# Designing a minibinder against a VapC toxin

The target is a type II toxin-antitoxin system VapC family toxin from an Acidobacteriaceae bacterium.

Target sequence: MRVPVVVPDASVLLEWVLPCHDEPNADNARLLRVAIQDEAVHALVPALWLYEVGKTIARRFPLHASSWLSALMKFGLEEASTTQAWLPKLLELTRRYEVSFYPAAYHALAFIHRDCL

Starting binder: PPVIYVPPGFNIMALFSGEAVVSVPESEKKKLAFYKQFLEDALPDYSVRAVKDGDRWYLYLIPKEDEQ

Backbone model:
Amino acid sequence: MRVPVVVPDASVLLEWVLPCHDEPNADNARLLRVAIQDEAVHALVPALWLYEVGKTIARRFPLHASSWLSALMKFGLEEASTTQAWLPKLLELTRRYEVSFYPAAYHALAFIHRDCL
Amino acid sequence: PPVIYVPPGFNIMALFSGEAVVSVPESEKKKLAFYKQFLEDALPDYSVRAVKDGDRWYLYLIPKEDEQ
């Protein structure tokens, strides 16, 4: 039996290493992190995730950047391949949902892998 | 199995429970149509139901095979 596959946004991934705070977005991100660690859900990310999250952490939290990025890398997130369909789908999604390139990259990854089986 | 992008604030564990996948305050009611369309596009085997409770709207995932 196959588990659901998720593509978490970079902002969701960032919440996994931020200090604990009492916000609903942090709670939902934490629940997802636990579900991935428990293998109830499988996570895929585009390769650009580390550059996006790393940019944010290095800029906003320079004194913690090494340890927090190391912790994120230890989650062992599967970096999914992009196919020839990825970029066209990404560009379609930027028009359809009026979202910028990076969120659309995660959306497109979900769409192209949905069709793999 | 579904493959779904998870934006900030979404409780994707709603796939396994009767809990809401996302909620918005009444002041942001306009987001309901956008979230509903996004979820229905990503999860073709589900319908999305919006329920108001107090000053918030909650979106629930209803498996289509359970609709009668």

Every structure and outcome here is a model's prediction, unverified by experiment.

## 1. Pro1Ser and Gln37Glu

Binder Pro1 rests against target Arg2, and helical Gln37 grazes target Arg96. Do these replacements weaken binding?

No, predicted binding is stronger, and this mutant becomes the parent. Ser1 hydrogen-bonds to target Arg2 and Leu117, while Glu37 forms a salt bridge with target Arg96 and a hydrogen bond with Tyr97. Pairing opposite charges plausibly helps, though either replacement could be responsible.

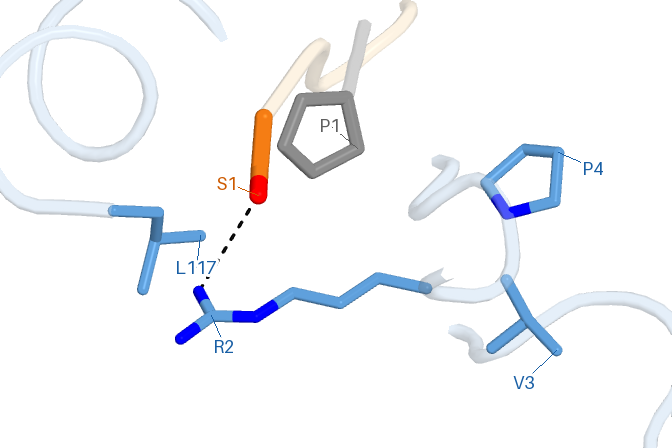
Pro1Ser beside target Arg2 and Leu117, with the old side chain gray, the new one orange and target residues blue. Each close-up shows one of several predicted models, with close polar atoms joined by dashes; the text follows the consensus of the predictions, so the two can differ.

## 2. Val3Ile, Val6Phe, Gly9Lys and Glu37Gln

Binder Val3 touches target Val5 and Ala110, binder Val6 meets target Leu32, Gly9 hydrogen-bonds to target Asn25 and Asn28, and Glu37 pairs with target Arg96. What happens to complex formation?

It is predicted to be strongly disfavoured, with no reliable placement of the binder. Added bulk may crowd its first strand and the following loop.

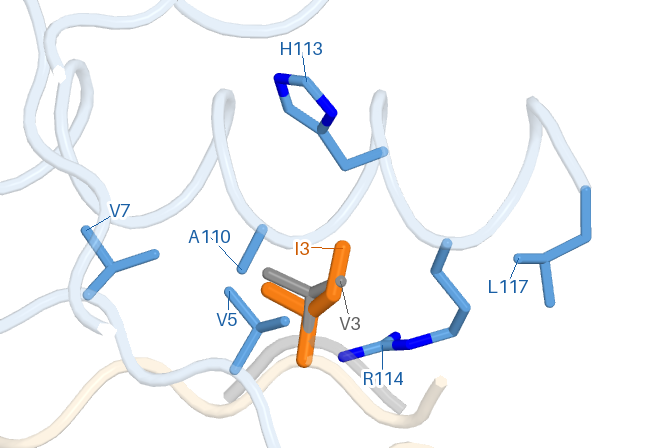
Val3Ile beside target Val5, Ala110 and Arg114.

## 3. Val3Leu, Tyr5Arg, Pro7Asp and Gly9Ala

Along that stretch, Val3 contacts target Ala110, Tyr5 hydrogen-bonds to target Asp9, Pro7 brushes target Val12, and Gly9 meets target Asn28. How does the interaction change?

The modelled interaction is greatly diminished. No trustworthy arrangement emerges, so contacts cannot tell us why.

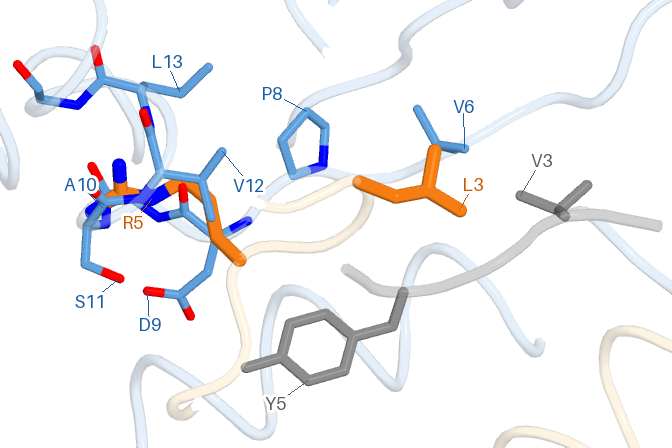
Val3Leu and Tyr5Arg laid onto the parent's pose, near target Pro8, Asp9 and Val12.

## 4. Ile12Glu and Glu37Leu

Binder loop residue Ile12 lies against target Leu31 and Leu32, while Glu37 engages target Arg96 and Tyr97. Would you expect tighter or looser binding?

Far looser, the model says, and the binder's position is uncertain. Putting a charge beside leucines while removing one beside arginine probably mismatches both sites.

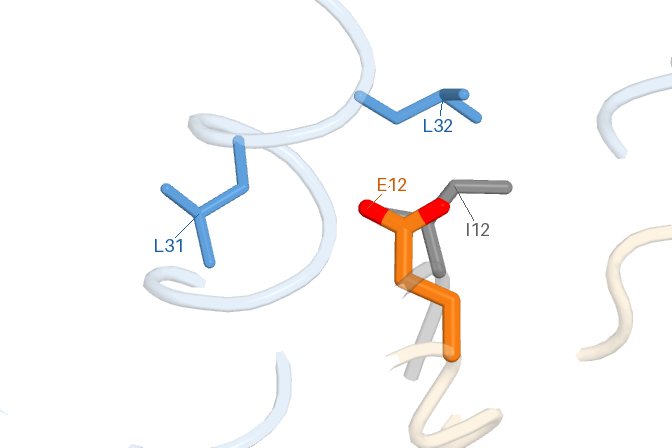
Ile12Glu beside target Leu31 and Leu32.

## 5. Tyr5Phe

Binder Tyr5 leans on target Asp9, Tyr106 and His107, hydrogen-bonding to the aspartate. Is losing its hydroxyl bad news?

Yes, predicted binding suffers. Phenylalanine keeps the packing but loses the hydrogen bond, suggesting that this bond matters.

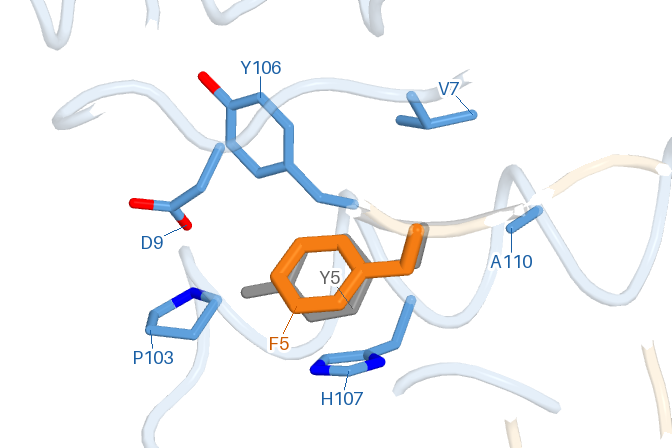
Tyr5Phe beside target Asp9, Tyr106 and His107.

## 6. Val3Thr and Glu37Gln

Binder Val3 sits among target Val5, Ala110, Arg114 and Leu117, and Glu37 bridges to target Arg96. A gain or a loss?

A predicted loss. Thr3 adds a hydrogen bond to target His113, but Gln37 holds no lasting contact. The missing charge may be costly, as may polarity in a largely nonpolar site.

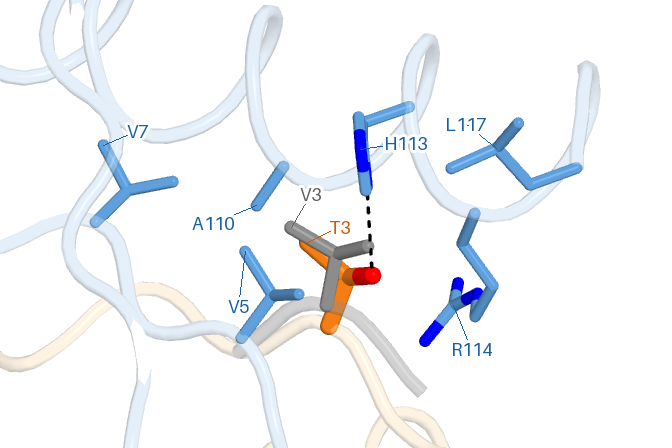
Val3Thr beside target Val5, Ala110 and His113.

## 7. Phe38Ser

Phe38, on the binder's helix, touches target His107. Does removing its ring make a weaker binder?

No, a stronger one is predicted, and it becomes the parent. Ser38 still touches His107, and binder Phe34 now reaches target Leu93 and Pro103. The smaller neighbour may let Phe34 settle in more closely.

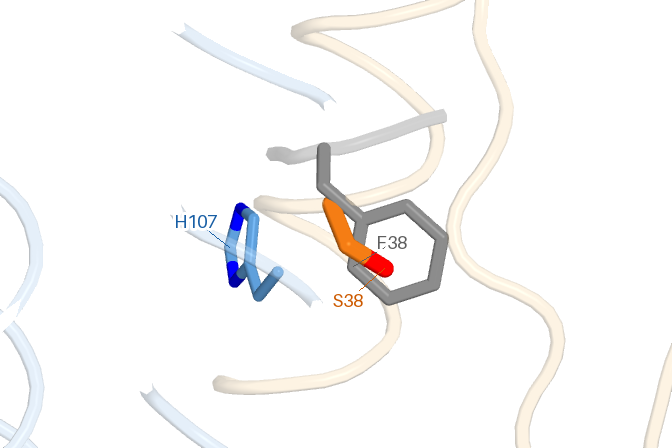
Phe38Ser beside target His107.

## 8. Val22Leu, Ser23Ala, Asp41Glu and Pro63Ser

The binder's helical Asp41 forms a salt bridge with target Lys89, hydrogen-bonds to His107 and touches Phe111. The other positions lie on strands, without persistent target contacts. How does complex formation fare?

It is predicted to be favoured, and all four replacements carry forward. Glu41 keeps the same partners, while binder Val6 loses target Leu32, so the contacts leave the improvement unexplained.

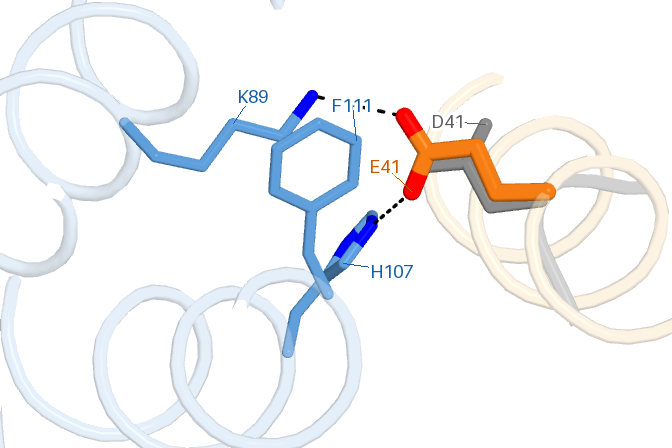
Asp41Glu beside target Lys89, His107 and Phe111.

## 9. Tyr5Glu and Phe34Asn

Binder Tyr5 bonds to target Asp9, and helical Phe34 nestles among target Leu93, Tyr97, Val99, Pro103, Ala104 and His107. How do these replacements alter the interaction?

It is sharply diminished in the model. Glu5 hydrogen-bonds to target His107 but leaves Asp9 and Tyr106, and Asn34 makes no stable contact. Lost aromatic packing and repulsion from Asp9 are plausible causes.

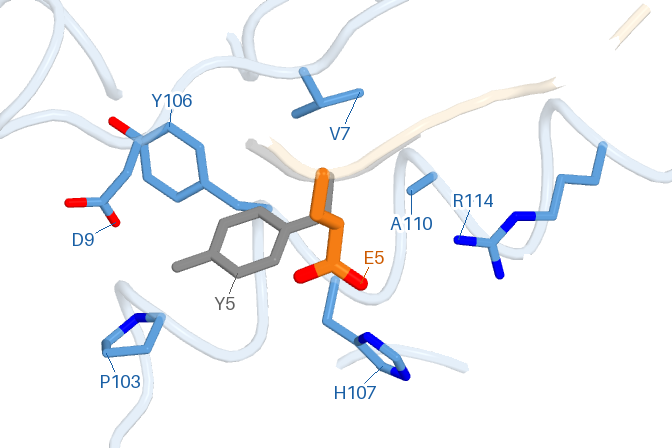
Tyr5Glu beside target Asp9, Tyr106 and His107.

## 10. Val3Thr, Ile4Leu, Phe34Arg and Glu41Ile

Binder Val3 touches target Ala110, Ile4 bonds to the backbone of target Val5 and Val7, Phe34 fills its pocket, and Glu41 pairs with target Lys89. Does this mutant bind more tightly or more loosely?

Much more loosely, by prediction. Leu4 preserves the backbone bonds, but Arg34 loses target Leu93, Pro103 and Ala104, and Ile41 forfeits the salt bridge. These losses probably outweigh new hydrogen bonds from Thr3 and Arg34 to target histidines.

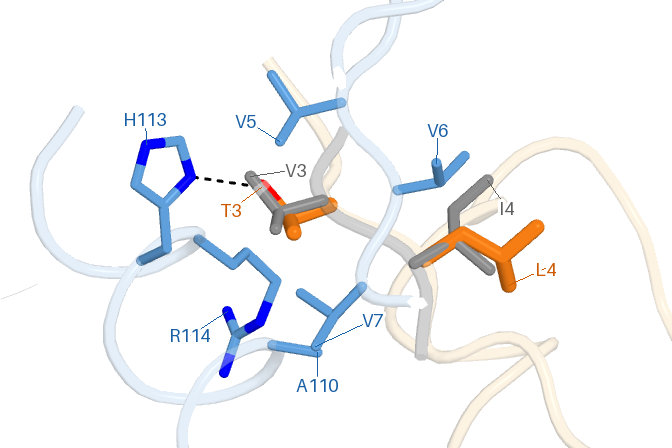
Val3Thr and Ile4Leu beside target Val5, Val7 and His113.

## 11. Gly9Ser and Phe10Ile

In the binder's loop, Gly9 bonds through its backbone to target Asn28, which Phe10 only skims. Is this pair of replacements bad news?

Yes, predicted binding suffers badly, and no dependable complex emerges. The loop may need glycine's flexibility, though Phe10Ile could also be responsible.

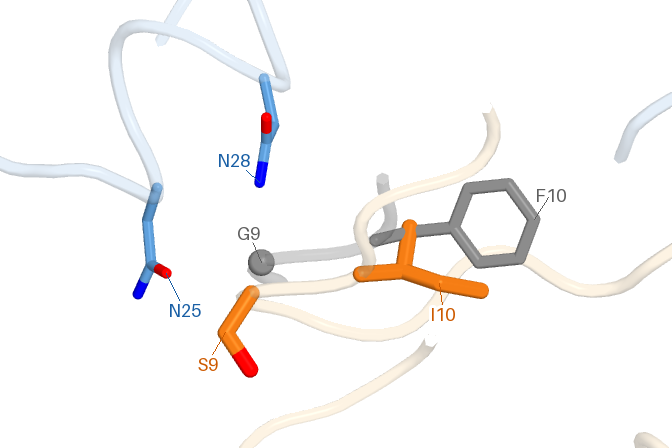
Gly9Ser and Phe10Ile beside target Asn25 and Asn28.

## 12. Met13Asn and Lys36Met

Binder loop residue Met13 grazes target Leu31, while helical Lys36 has no regular target partner. Would replacing them be a gain or a loss?

A computed gain, making this mutant the parent. Asn13 still only grazes Leu31 and Met36 finds no partner, so the contacts offer no explanation.

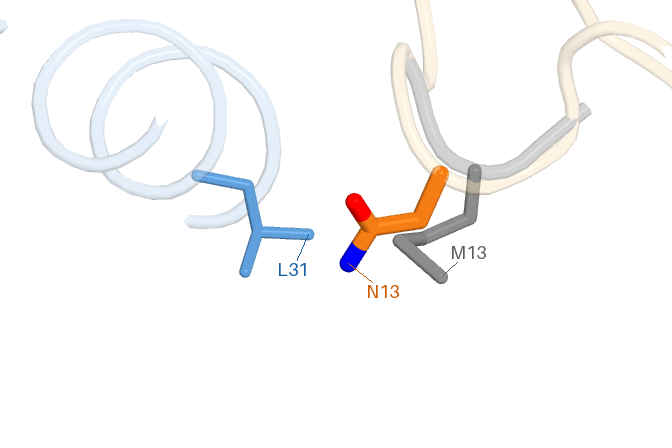
Met13Asn beside target Leu31.

## 13. Val6Arg, Gly9Asn, Asn11His and Ala33Ile

Binder Val6 lies against target Val6 and Leu32, Gly9 and Asn11 meet target Asn28, and Ala33 touches target Tyr97. Is this mutant a weaker binder?

Yes, it is predicted to be far weaker, with no credible placement. Arginine on a hydrophobic patch is one suspect among several.

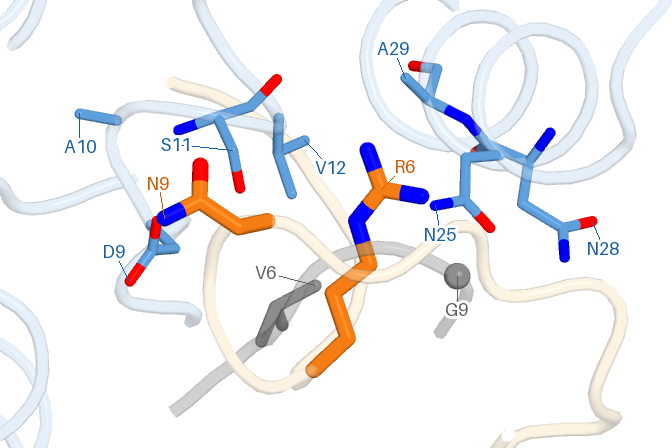
Val6Arg and Gly9Asn laid onto the parent's pose, near target Asp9, Asn25 and Asn28.

## 14. Phe34Met

Binder Phe34 occupies the target pocket running from Leu93 to His107. What does another hydrophobic residue do for complex formation?

It is predicted to be strongly disfavoured. Met34 keeps target Tyr97, Val99 and His107 but loses Leu93, Pro103 and Ala104. Hydrophobicity alone seems insufficient: the pocket probably needs a broad, rigid ring.

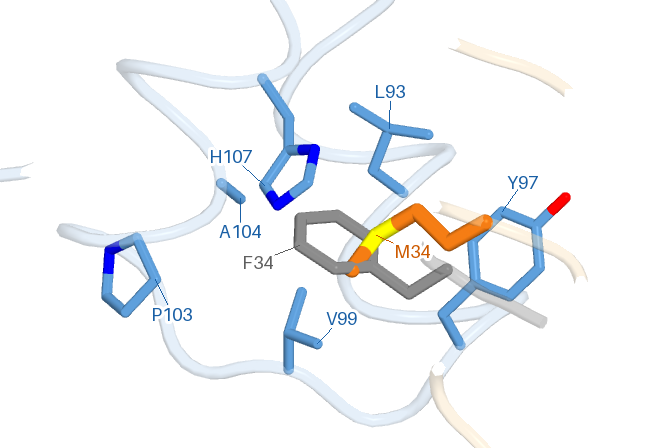
Phe34Met among target Leu93, Tyr97, Pro103 and His107.

## 15. Val3Ile and Gly9Ser

Binder Val3 contacts target Val5, Ala110, His113 and Arg114, while Gly9 bonds to target Asn28. How do slightly larger residues alter the interaction?

The predicted interaction is greatly diminished. Both positions keep their partners, and Ser9 adds target Asn25, but binder Pro2 loses target Pro4 and its backbone bond to Val5. The strand's end may be peeling away, through either replacement.

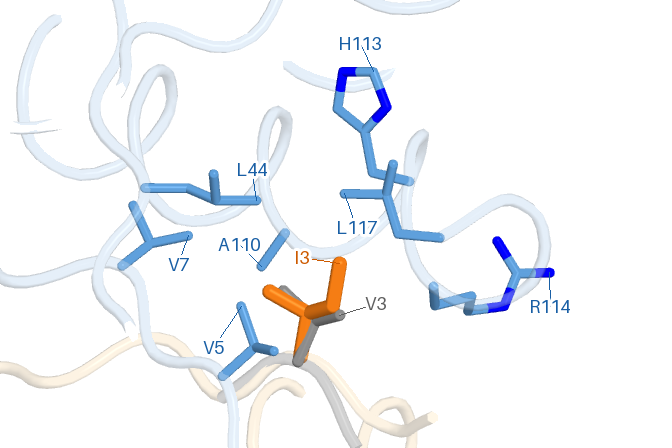
Val3Ile beside target Val5, Ala110 and His113.

## 16. Ser1Tyr and Asn11Thr

Binder Ser1 hydrogen-bonds to the backbone of target Val3, and Asn11 rests on target Asn28. Tighter or looser than the parent?

Looser, as modelled. Tyr1 contacts target Arg2, Val3 and Leu117, and Thr11 hydrogen-bonds to Asn28. However, binder Pro2 leaves target Pro4, and Gly9 switches from target Asn28 to Asn25. These shifts may cost more than the new contacts return.

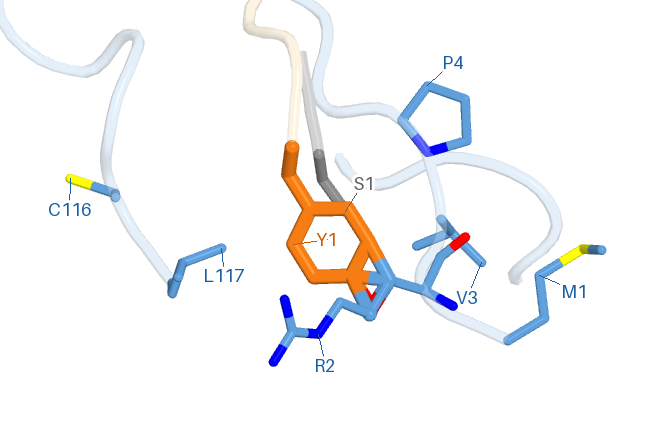
Ser1Tyr beside target Arg2, Val3 and Leu117.

## 17. Gly9Asn and Phe34Ser

Binder Gly9 bonds to target Asn28, and Phe34 fills the pocket beside target Tyr97. Are these polar replacements bad news?

Yes, expected binding falls steeply. Asn9 adds contacts with target Asn25 and Asn28, but Ser34 retains only Tyr97, and binder Pro2 detaches. The emptied pocket probably hurts, and the altered loop may too.

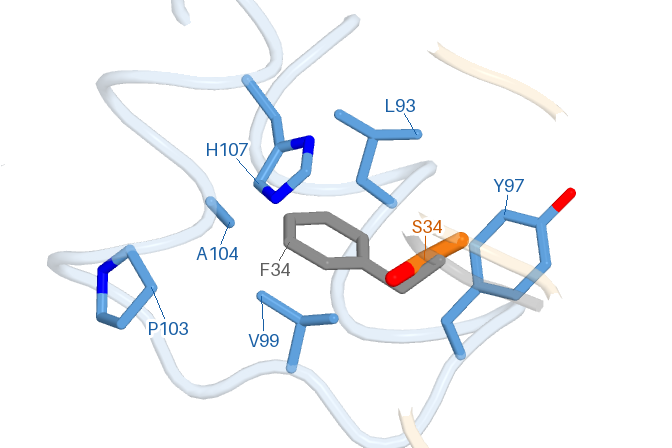
Phe34Ser among target Leu93, Tyr97 and His107.

## What does this target want?

The best design is mutant 12, predicted to bind far better than the start. It carries Pro1Ser, Met13Asn, Val22Leu, Ser23Ala, Lys36Met, Gln37Glu, Phe38Ser, Asp41Glu and Pro63Ser.

Final binder: SPVIYVPPGFNINALFSGEAVLAVPESEKKKLAFYMESLEEALPDYSVRAVKDGDRWYLYLISKEDEQ

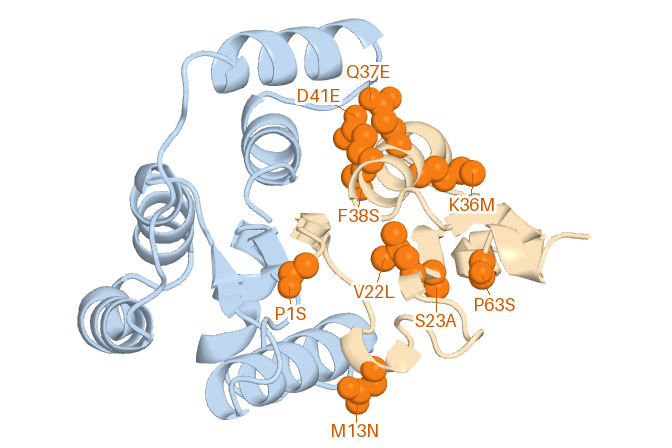
The final complex, with the target pale blue, the binder pale orange and side chains that differ from the start as orange spheres.

The predictions favour a binder strand paired with the target's backbone from Val5 to Asp9, plus a helix against target Tyr97 and His107. Single replacements give the clearest lessons for the binder: tyrosine at 5 to bond with target Asp9, phenylalanine at 34 to fill the pocket, and serine over phenylalanine at 38.

Combined replacements suggest, less firmly, valines at binder positions 3 and 6, glycine at 9, a hydrophobic residue at 12, and acidic residues at 37 and 41 facing target Lys89 and Arg96. The predictions argue against removing the ring at 34, enlarging Gly9, neutralising those acids or placing charges on hydrophobic patches, even when a new hydrogen bond comes in exchange.